The starting design is an 80-residue helical minibinder that lays its second and third helices against general stress protein 26 from Alphaproteobacteria. Interfaces and binding outcomes throughout are derived from computed structures, and none has been measured.

Target sequence: MTKDHHDDTDMTPAEVQDRIWELAKKIDICMFTTWDGERQRSRPLSARVHRDQHAIYFLVDIEGHKNGEIERYPFVSLAWVDSGGHKYAVISGKAKLSNDRGKITELWSDWDKAWWEDANDPDIRLITVTPEDGELWDSPNRAVSLAKMAFAAVTGATPDMGDNAKVDL

Starting binder sequence: GEEERQAYAAEKEAELKKEVVKMVRAGMTKEEIVNEAAKQMGEMAEPYKGEHKNELLERLMWSAKTTMLSEMDKKAAAAQ

This is the structural model for those sequences.
Amino acid sequence: MTKDHHDDTDMTPAEVQDRIWELAKKIDICMFTTWDGERQRSRPLSARVHRDQHAIYFLVDIEGHKNGEIERYPFVSLAWVDSGGHKYAVISGKAKLSNDRGKITELWSDWDKAWWEDANDPDIRLITVTPEDGELWDSPNRAVSLAKMAFAAVTGATPDMGDNAKVDL
Amino acid sequence: GEEERQAYAAEKEAELKKEVVKMVRAGMTKEEIVNEAAKQMGEMAEPYKGEHKNELLERLMWSAKTTMLSEMDKKAAAAQ
């Protein structure tokens, strides 16, 4: 079978979900948005994307101001931008702060040496984001599809565009 | 203030990108480049603390990582 499965503007919910996870993992660094009680705050963070665990992880410093923000206001937005390819993925989810030393050691990479000497540094904390919704902007021909995506099993959820209008900023 | 932080970040980002390109072209391994880039990023971020330091480091890491991968792809394509 060599013909296209379907037009880029006619993606299934499962295909949208696959694409969001693929873009998030490929791009890595996202804009991580929190609410501080007064306004939204955004910063770039290296996203450790683990679809198999239904989680996106971040290693952060105990002194980070965002930690208190997510403990009080756990719903966050993660945005990945591929400016060269006009591709964008947004995931909304719930963040949880922890001191899970096993997971921190598992996630540690040499890039983190810019922050800490090694994975045993007591100042390292873990943010775990559990995805709840996703939106995709994938425009190889300027056709952009937006779909609410529930991060559930293939048979479990179908996005409902009518109930969960996208935020077009 | 914020303008000063953005100007500093842009300057250091440009410097770091140049260093990463040099390291790739010099034939350093990915591991060697990552270790050296992380060291330079840490040094560049020394004037800042807390959230401002973290924000600068994340920006620098994006620039270094994306530059390294792009230059490695170009080098591999040229070597064909």

Helix 2 of the binder runs along a helical stretch of the target that presents Asp110, Trp111, Lys113 and Ala114. Helix 3 meets the same stretch at Trp111, Ala114 and Trp115, and extends over the target's strand residues Ile29, Pro44 and Leu45. Every substitution below is in the binder, and each mutant is built on and compared with the current lead, initially this design.

The mutant p.Asn54His replaces a helix 3 residue that hydrogen-bonds to the target's Trp115. The predicted effect on binding is neutral. Histidine gives up that bond and rests against the target's Asp61, suggesting that the bond is dispensable or that the new contact offsets its loss.

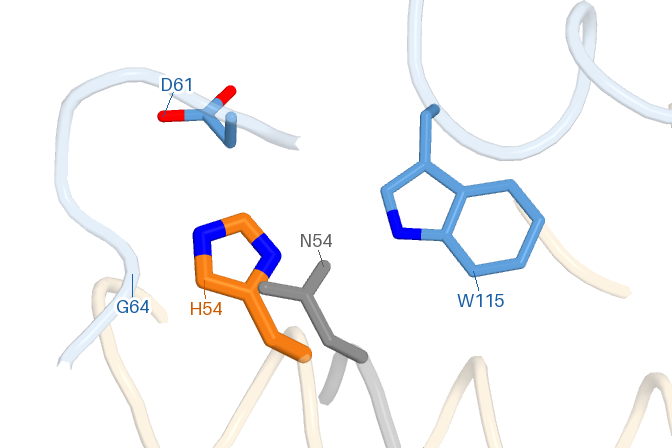
The site of p.Asn54His, with the old side chain in gray, the new one in orange and target residues Asp61, Gly64 and Trp115 in blue. Throughout, dashed lines are the polar contacts of just the one model drawn; some don't hold up in repeat predictions, and the text doesn't count them.

In p.Leu57Lys, the substitution falls on a helix 3 leucine lying against the target's Ala114 and Trp115. The resulting complex is predicted to be far looser than the current lead's. Lysine still touches both residues and hydrogen-bonds to the Ala114 backbone, while binder Asn54 loses its bond to Trp115. One new hydrogen bond probably cannot repay the cost of drawing a charged group out of water into a nonpolar contact.

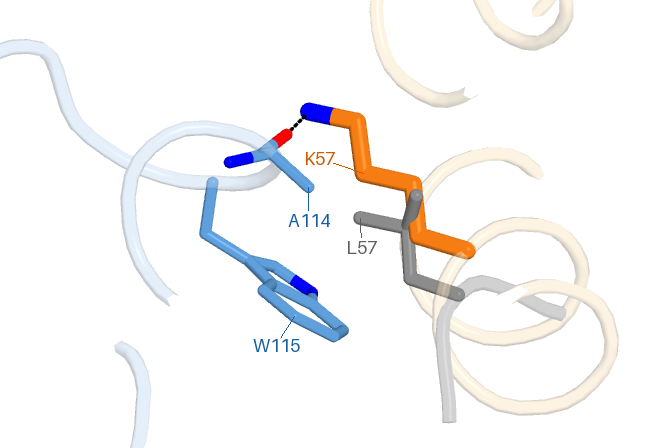
The substitution p.Leu57Lys beside target Ala114 and Trp115.

On helix 2, p.Met41Lys exchanges a methionine that contacts the target's Trp111 and Ala114. The computed outcome is a steep decline in binding. No reliable bound arrangement emerges, so new contacts cannot be described. Lysine resembles methionine in length and flexibility, which points to its charge as the likely difficulty.

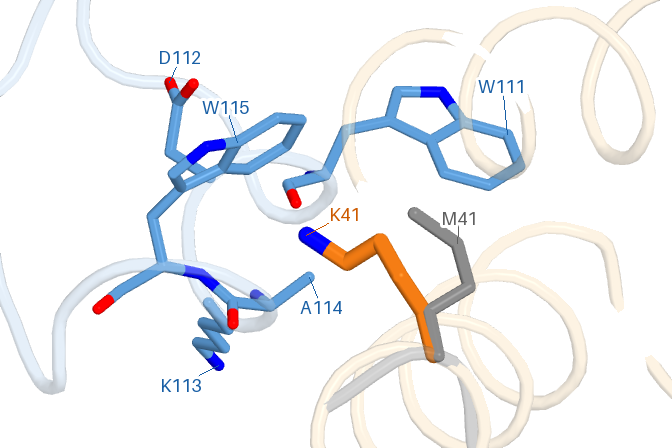
The p.Met41Lys mutant superimposed on the earlier design's pose, near target Trp111, Ala114 and Trp115.

The mutant p.Asn54Arg/p.Glu55Ser/p.Glu58Gln alters three helix 3 residues: Asn54 bonds to the target's Trp115, Glu55 has no steady partner, and Glu58 lies on the target's Pro44 and Leu45. As modeled, it appears to impair binding severely. Arg54 forms salt bridges with the target's Asp61 and Glu63, Ser55 remains unengaged, and Gln58 bonds to the Pro44 backbone but leaves Leu45. These contacts do not readily explain the loss, and no single substitution can be blamed.

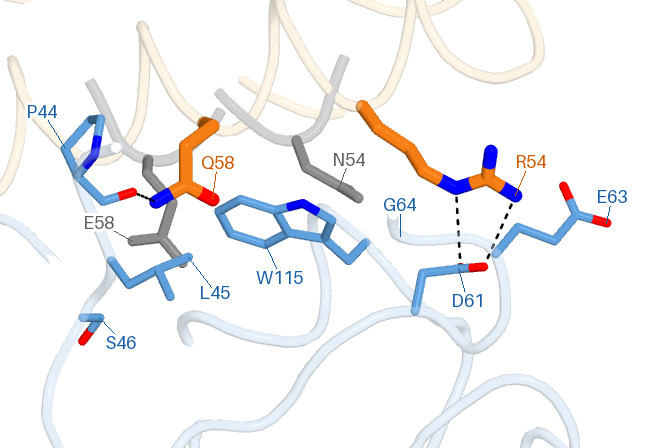
The substitutions p.Asn54Arg and p.Glu58Gln among target Pro44, Leu45, Asp61, Glu63 and Trp115.

In p.Val34Ile/p.Gly42Ala/p.Asp73Glu, the outgoing Val34 of helix 2 sits on the target's Asp110 and Trp111, Gly42 on the same helix only grazes Ala114, and Asp73 of helix 3 has no steady contact. Relative to the current lead, the mutant strengthens the predicted association, and all three substitutions are carried forward. Ile34 keeps both partners, Ala42 now rests on Ala114, and Glu73 remains free. A little extra nonpolar surface may improve the fit, and alanine favors a helix more than glycine does, but the individual contributions are unresolved.

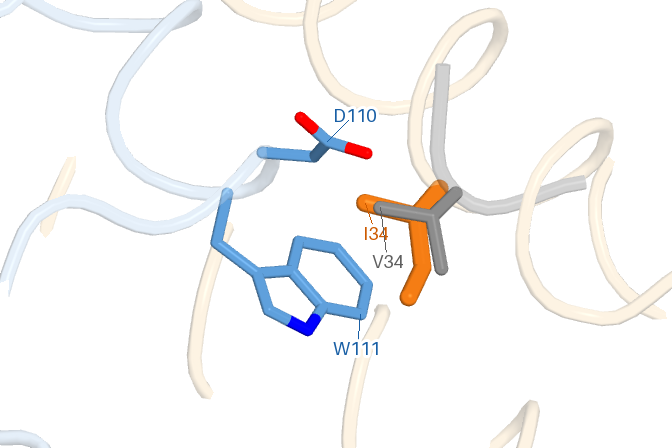
The substitution p.Val34Ile against target Asp110 and Trp111.

The mutant p.Leu57Arg/p.Glu58Ala/p.Thr66Ser changes helix 3 where Leu57 meets the target's Ala114 and Trp115, Glu58 touches Leu45 and pairs with Lys66, and Thr66 brushes Ile29. Predicted binding moves sharply downward. Arg57 bonds to the Ala114 backbone and retains Trp115, Ala58 and Ser66 hardly reach the target, and binder Ala42 loses its contact with Ala114. A charge at position 57 is a plausible cause, given the lysine result, although the lost salt bridge may also matter.

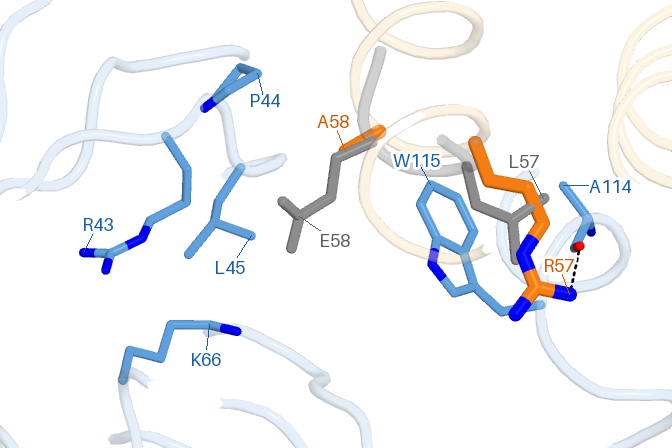
The substitutions p.Leu57Arg and p.Glu58Ala with target Pro44, Leu45, Lys66, Ala114 and Trp115.

With p.Glu51Tyr, an aromatic ring replaces a helix 3 glutamate that leans on the target's His65 and hydrogen-bonds to its backbone. The complex is expected to be looser than the current lead's. Tyrosine keeps the contact but not the bond. Either that loss or the ring's bulk could be responsible.

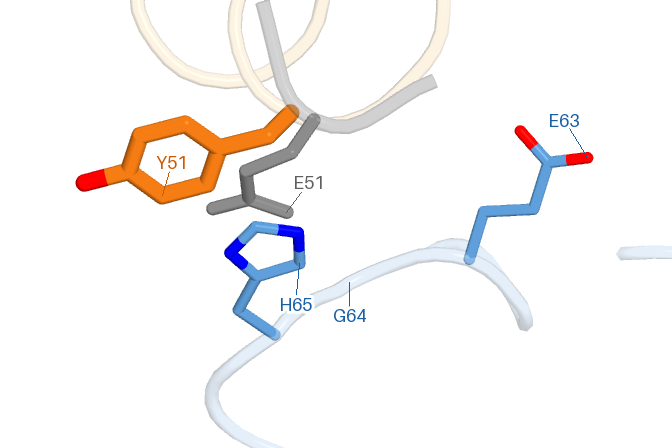
The substitution p.Glu51Tyr near target Glu63, Gly64 and His65.

The mutant p.Glu51Ser/p.Leu57Phe/p.Trp62Tyr replaces three helix 3 residues, which respectively engage the target's His65, its Ala114 and Trp115, and its Ile29 and Pro44. The outcome is a large decline in predicted binding. The binder cannot be placed on the target with confidence. Phenylalanine might crowd the leucine's site and tyrosine might cover less of the strands than tryptophan, but neither idea is tested separately.

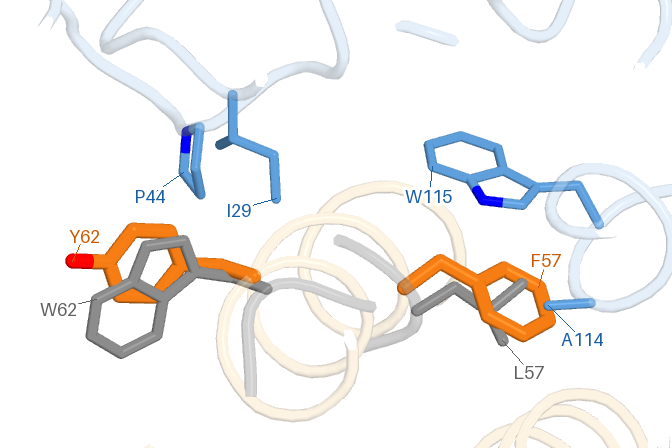
The substitutions p.Leu57Phe and p.Trp62Tyr with target Ile29, Pro44, Ala114 and Trp115.

In p.Lys65Asn, the outgoing helix 3 lysine forms a salt bridge with the target's Asp28, hydrogen-bonds to Ser46 and lies along Ile29 and Trp111. In the model, the substitution appears to enhance binding greatly, and this mutant becomes the current lead. Asparagine retains Ile29 and Trp111 and bonds to the backbone of the target's Ile27. Elsewhere, binder Lys30 bonds to the Lys26 backbone, Met61 reaches Leu45 and Trp62 reaches Met31, although Glu58 leaves Leu45. A short, neutral amide probably lets the helix settle more snugly and avoids holding a charge beside nonpolar groups, which would outweigh the salt bridge.

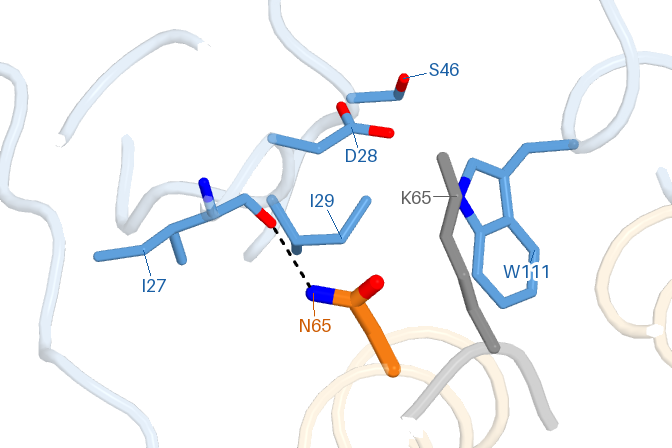
The substitution p.Lys65Asn among target Ile27, Asp28, Ile29, Ser46 and Trp111.

The mutant p.Glu73Lys reverses a helix 3 charge that, in the current lead, pairs with the target's Lys26, hydrogen-bonds to Ser83 and sits near the like-charged Asp82. It leaves the predicted association essentially unaltered. Lysine forms a salt bridge with Asp82 instead. Because the target offers both charges here, one pairing can apparently stand in for the other.

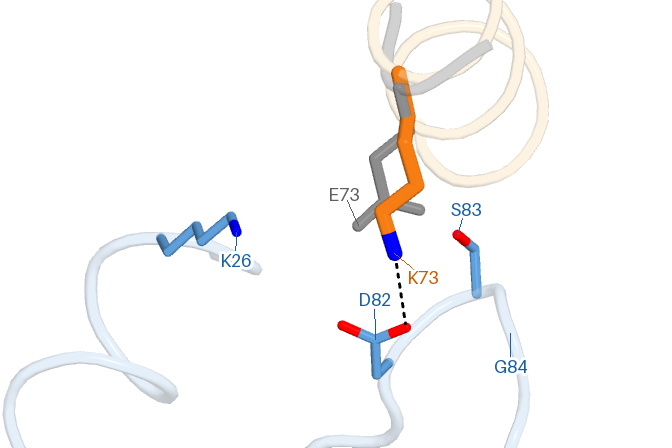
The substitution p.Glu73Lys near target Lys26, Asp82 and Ser83.

The mutant p.Glu51Lys reverses another helix 3 charge, on a glutamate that now simply rests against the target's His65. Computed binding shows no clear shift in either direction. Lysine finds no steady partner, so this contact seems to contribute little in the current lead. The earlier tyrosine may have suffered from its rigid bulk, or from losing a backbone bond that this lead already lacks.

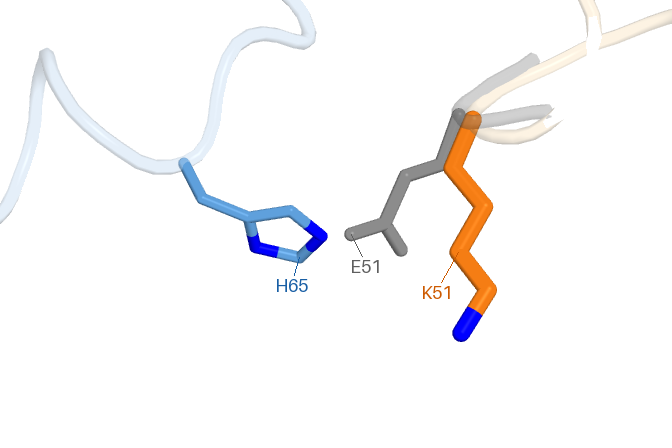
The substitution p.Glu51Lys beside target His65.

In p.Ile34Val/p.Ala42Ile/p.Ala64Ile, the residues replaced are Ile34, on the target's Asp110 and Trp111, Ala42, on Ala114, and Ala64 of helix 3, on Trp111. The predicted complex is looser than the current lead's. All three positions keep their partners, but binder Ala38 loses Trp111 while Met61 gains Pro44. The branched isoleucines may prop the helices away from the target, though the return to valine could also contribute.

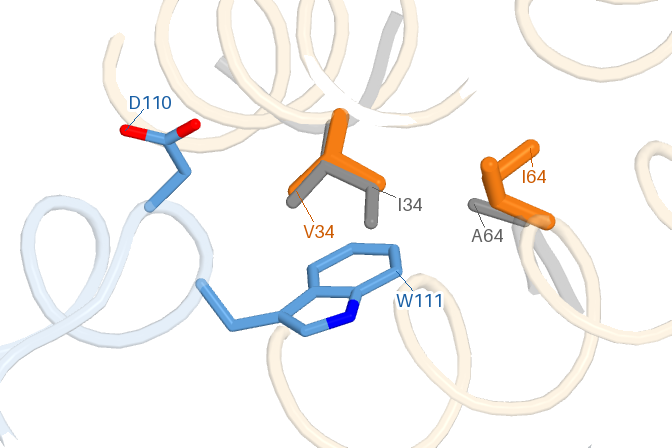
The substitutions p.Ile34Val and p.Ala64Ile with target Asp110 and Trp111.

The substitution p.Met61Gln concerns a helix 3 methionine that spans the target's Ile29, Leu45, Trp111 and Trp115. The modeled outcome is a decline in binding. Glutamine loses Leu45 but keeps the others, and binder Glu31 ends up near the like-charged Asp110 of the target. An amide of similar length can occupy the space, but it probably sheds water without finding a hydrogen-bonding partner in return.

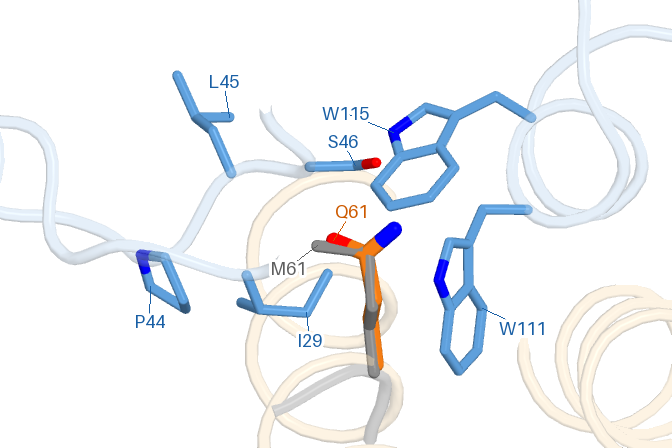
The substitution p.Met61Gln surrounded by target Ile29, Leu45, Trp111 and Trp115.

The mutant p.Lys18Gln changes a helix 1 residue with no steady target contact. It appears to leave predicted binding about where it was, and glutamine is likewise unengaged, as suits a position away from the interface. Binder Glu31 again approaches the target's Asp110, which suggests that this repulsion was not the main problem for p.Met61Gln.

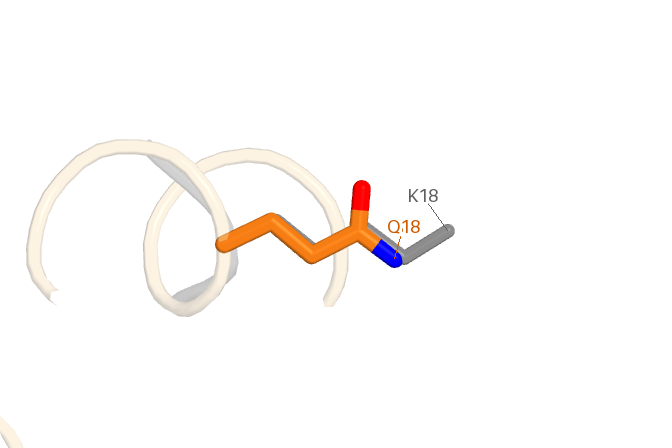
The site of p.Lys18Gln, with no target residue near enough to be drawn.

In p.Ile34Tyr/p.Ala42Tyr/p.Leu57Val, the outgoing Ile34 contacts the target's Asp110 and Trp111, Ala42 contacts Ala114, and Leu57 contacts Ala114 and Trp115. Relative to the current lead, the predicted association is much weaker. Tyr34 retains only Trp111, Tyr42 spreads across Ala114, Trp115 and Trp116, and Val57 keeps the leucine's partners. Binder Glu51 and Lys53 gain hydrogen bonds to the target backbone, but Met61 loses Leu45 and Ala64 loses Trp111. Two large rings and a shortened side chain may together shift the binder off its central contacts.

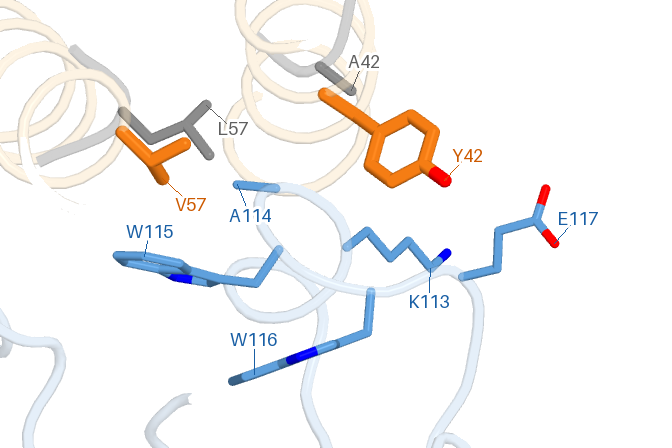
The substitutions p.Ala42Tyr and p.Leu57Val with target Ala114, Trp115 and Trp116.

The mutant p.Met61Gly removes the side chain that bridges the target's Ile29, Leu45, Trp111 and Trp115. Predicted binding falls steeply, and no dependable placement of the binder is found. Glycine presumably leaves a cavity and destabilizes the helix, which would explain why it fares worse than glutamine.

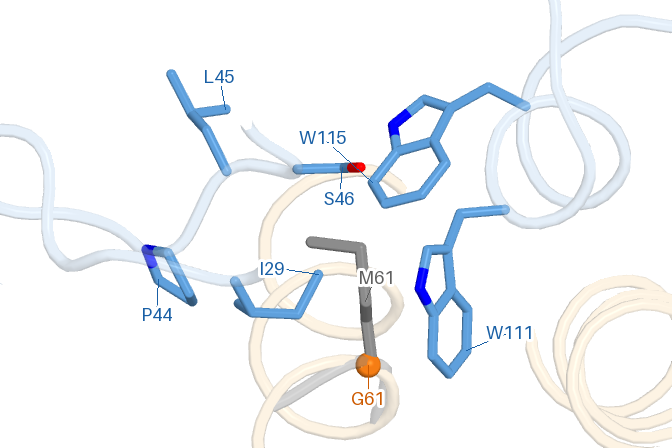
The p.Met61Gly mutant overlaid on the earlier design's pose, with target Ile29, Leu45, Trp111 and Trp115.

The best design overall is p.Val34Ile/p.Gly42Ala/p.Lys65Asn/p.Asp73Glu, which has a confidently modeled interface and is predicted to bind far better than the starting design.

Final binder sequence: GEEERQAYAAEKEAELKKEVVKMVRAGMTKEEIINEAAKQMAEMAEPYKGEHKNELLERLMWSANTTMLSEMEKKAAAAQ

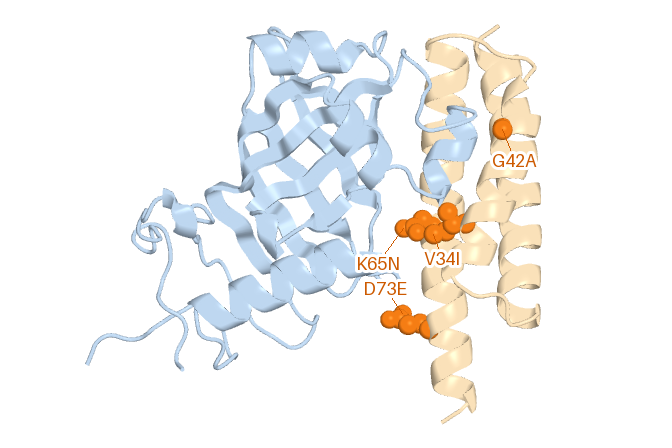
The final complex, with the target in pale blue, the binder in pale orange and side chains that differ from the start as orange spheres.

For this target, the predictions favor a close nonpolar fit over Trp111, Ala114 and Trp115 that continues onto Ile29 and Leu45. Binder Met41, Leu57 and Met61 carry that fit, with Trp62 covering the neighboring strands. Isoleucine at 34 and alanines at 42 and 64 complete the preferred surface, although those positions were varied only in combinations. At 65, a short, neutral amide that can reach the target's Ile27 backbone is strongly favored over lysine.

The predictions disfavor positive charge at binder positions 41 and 57, a polar or missing side chain at 61, tyrosine at 51 and, less certainly, added bulk at 34, 42 and 64. There is more freedom at the margins, where 51 and 73 accept either charge, 54 accepts histidine and 18 accepts glutamine. Extra salt bridges and hydrogen bonds are not expected to compensate for a disturbed nonpolar center.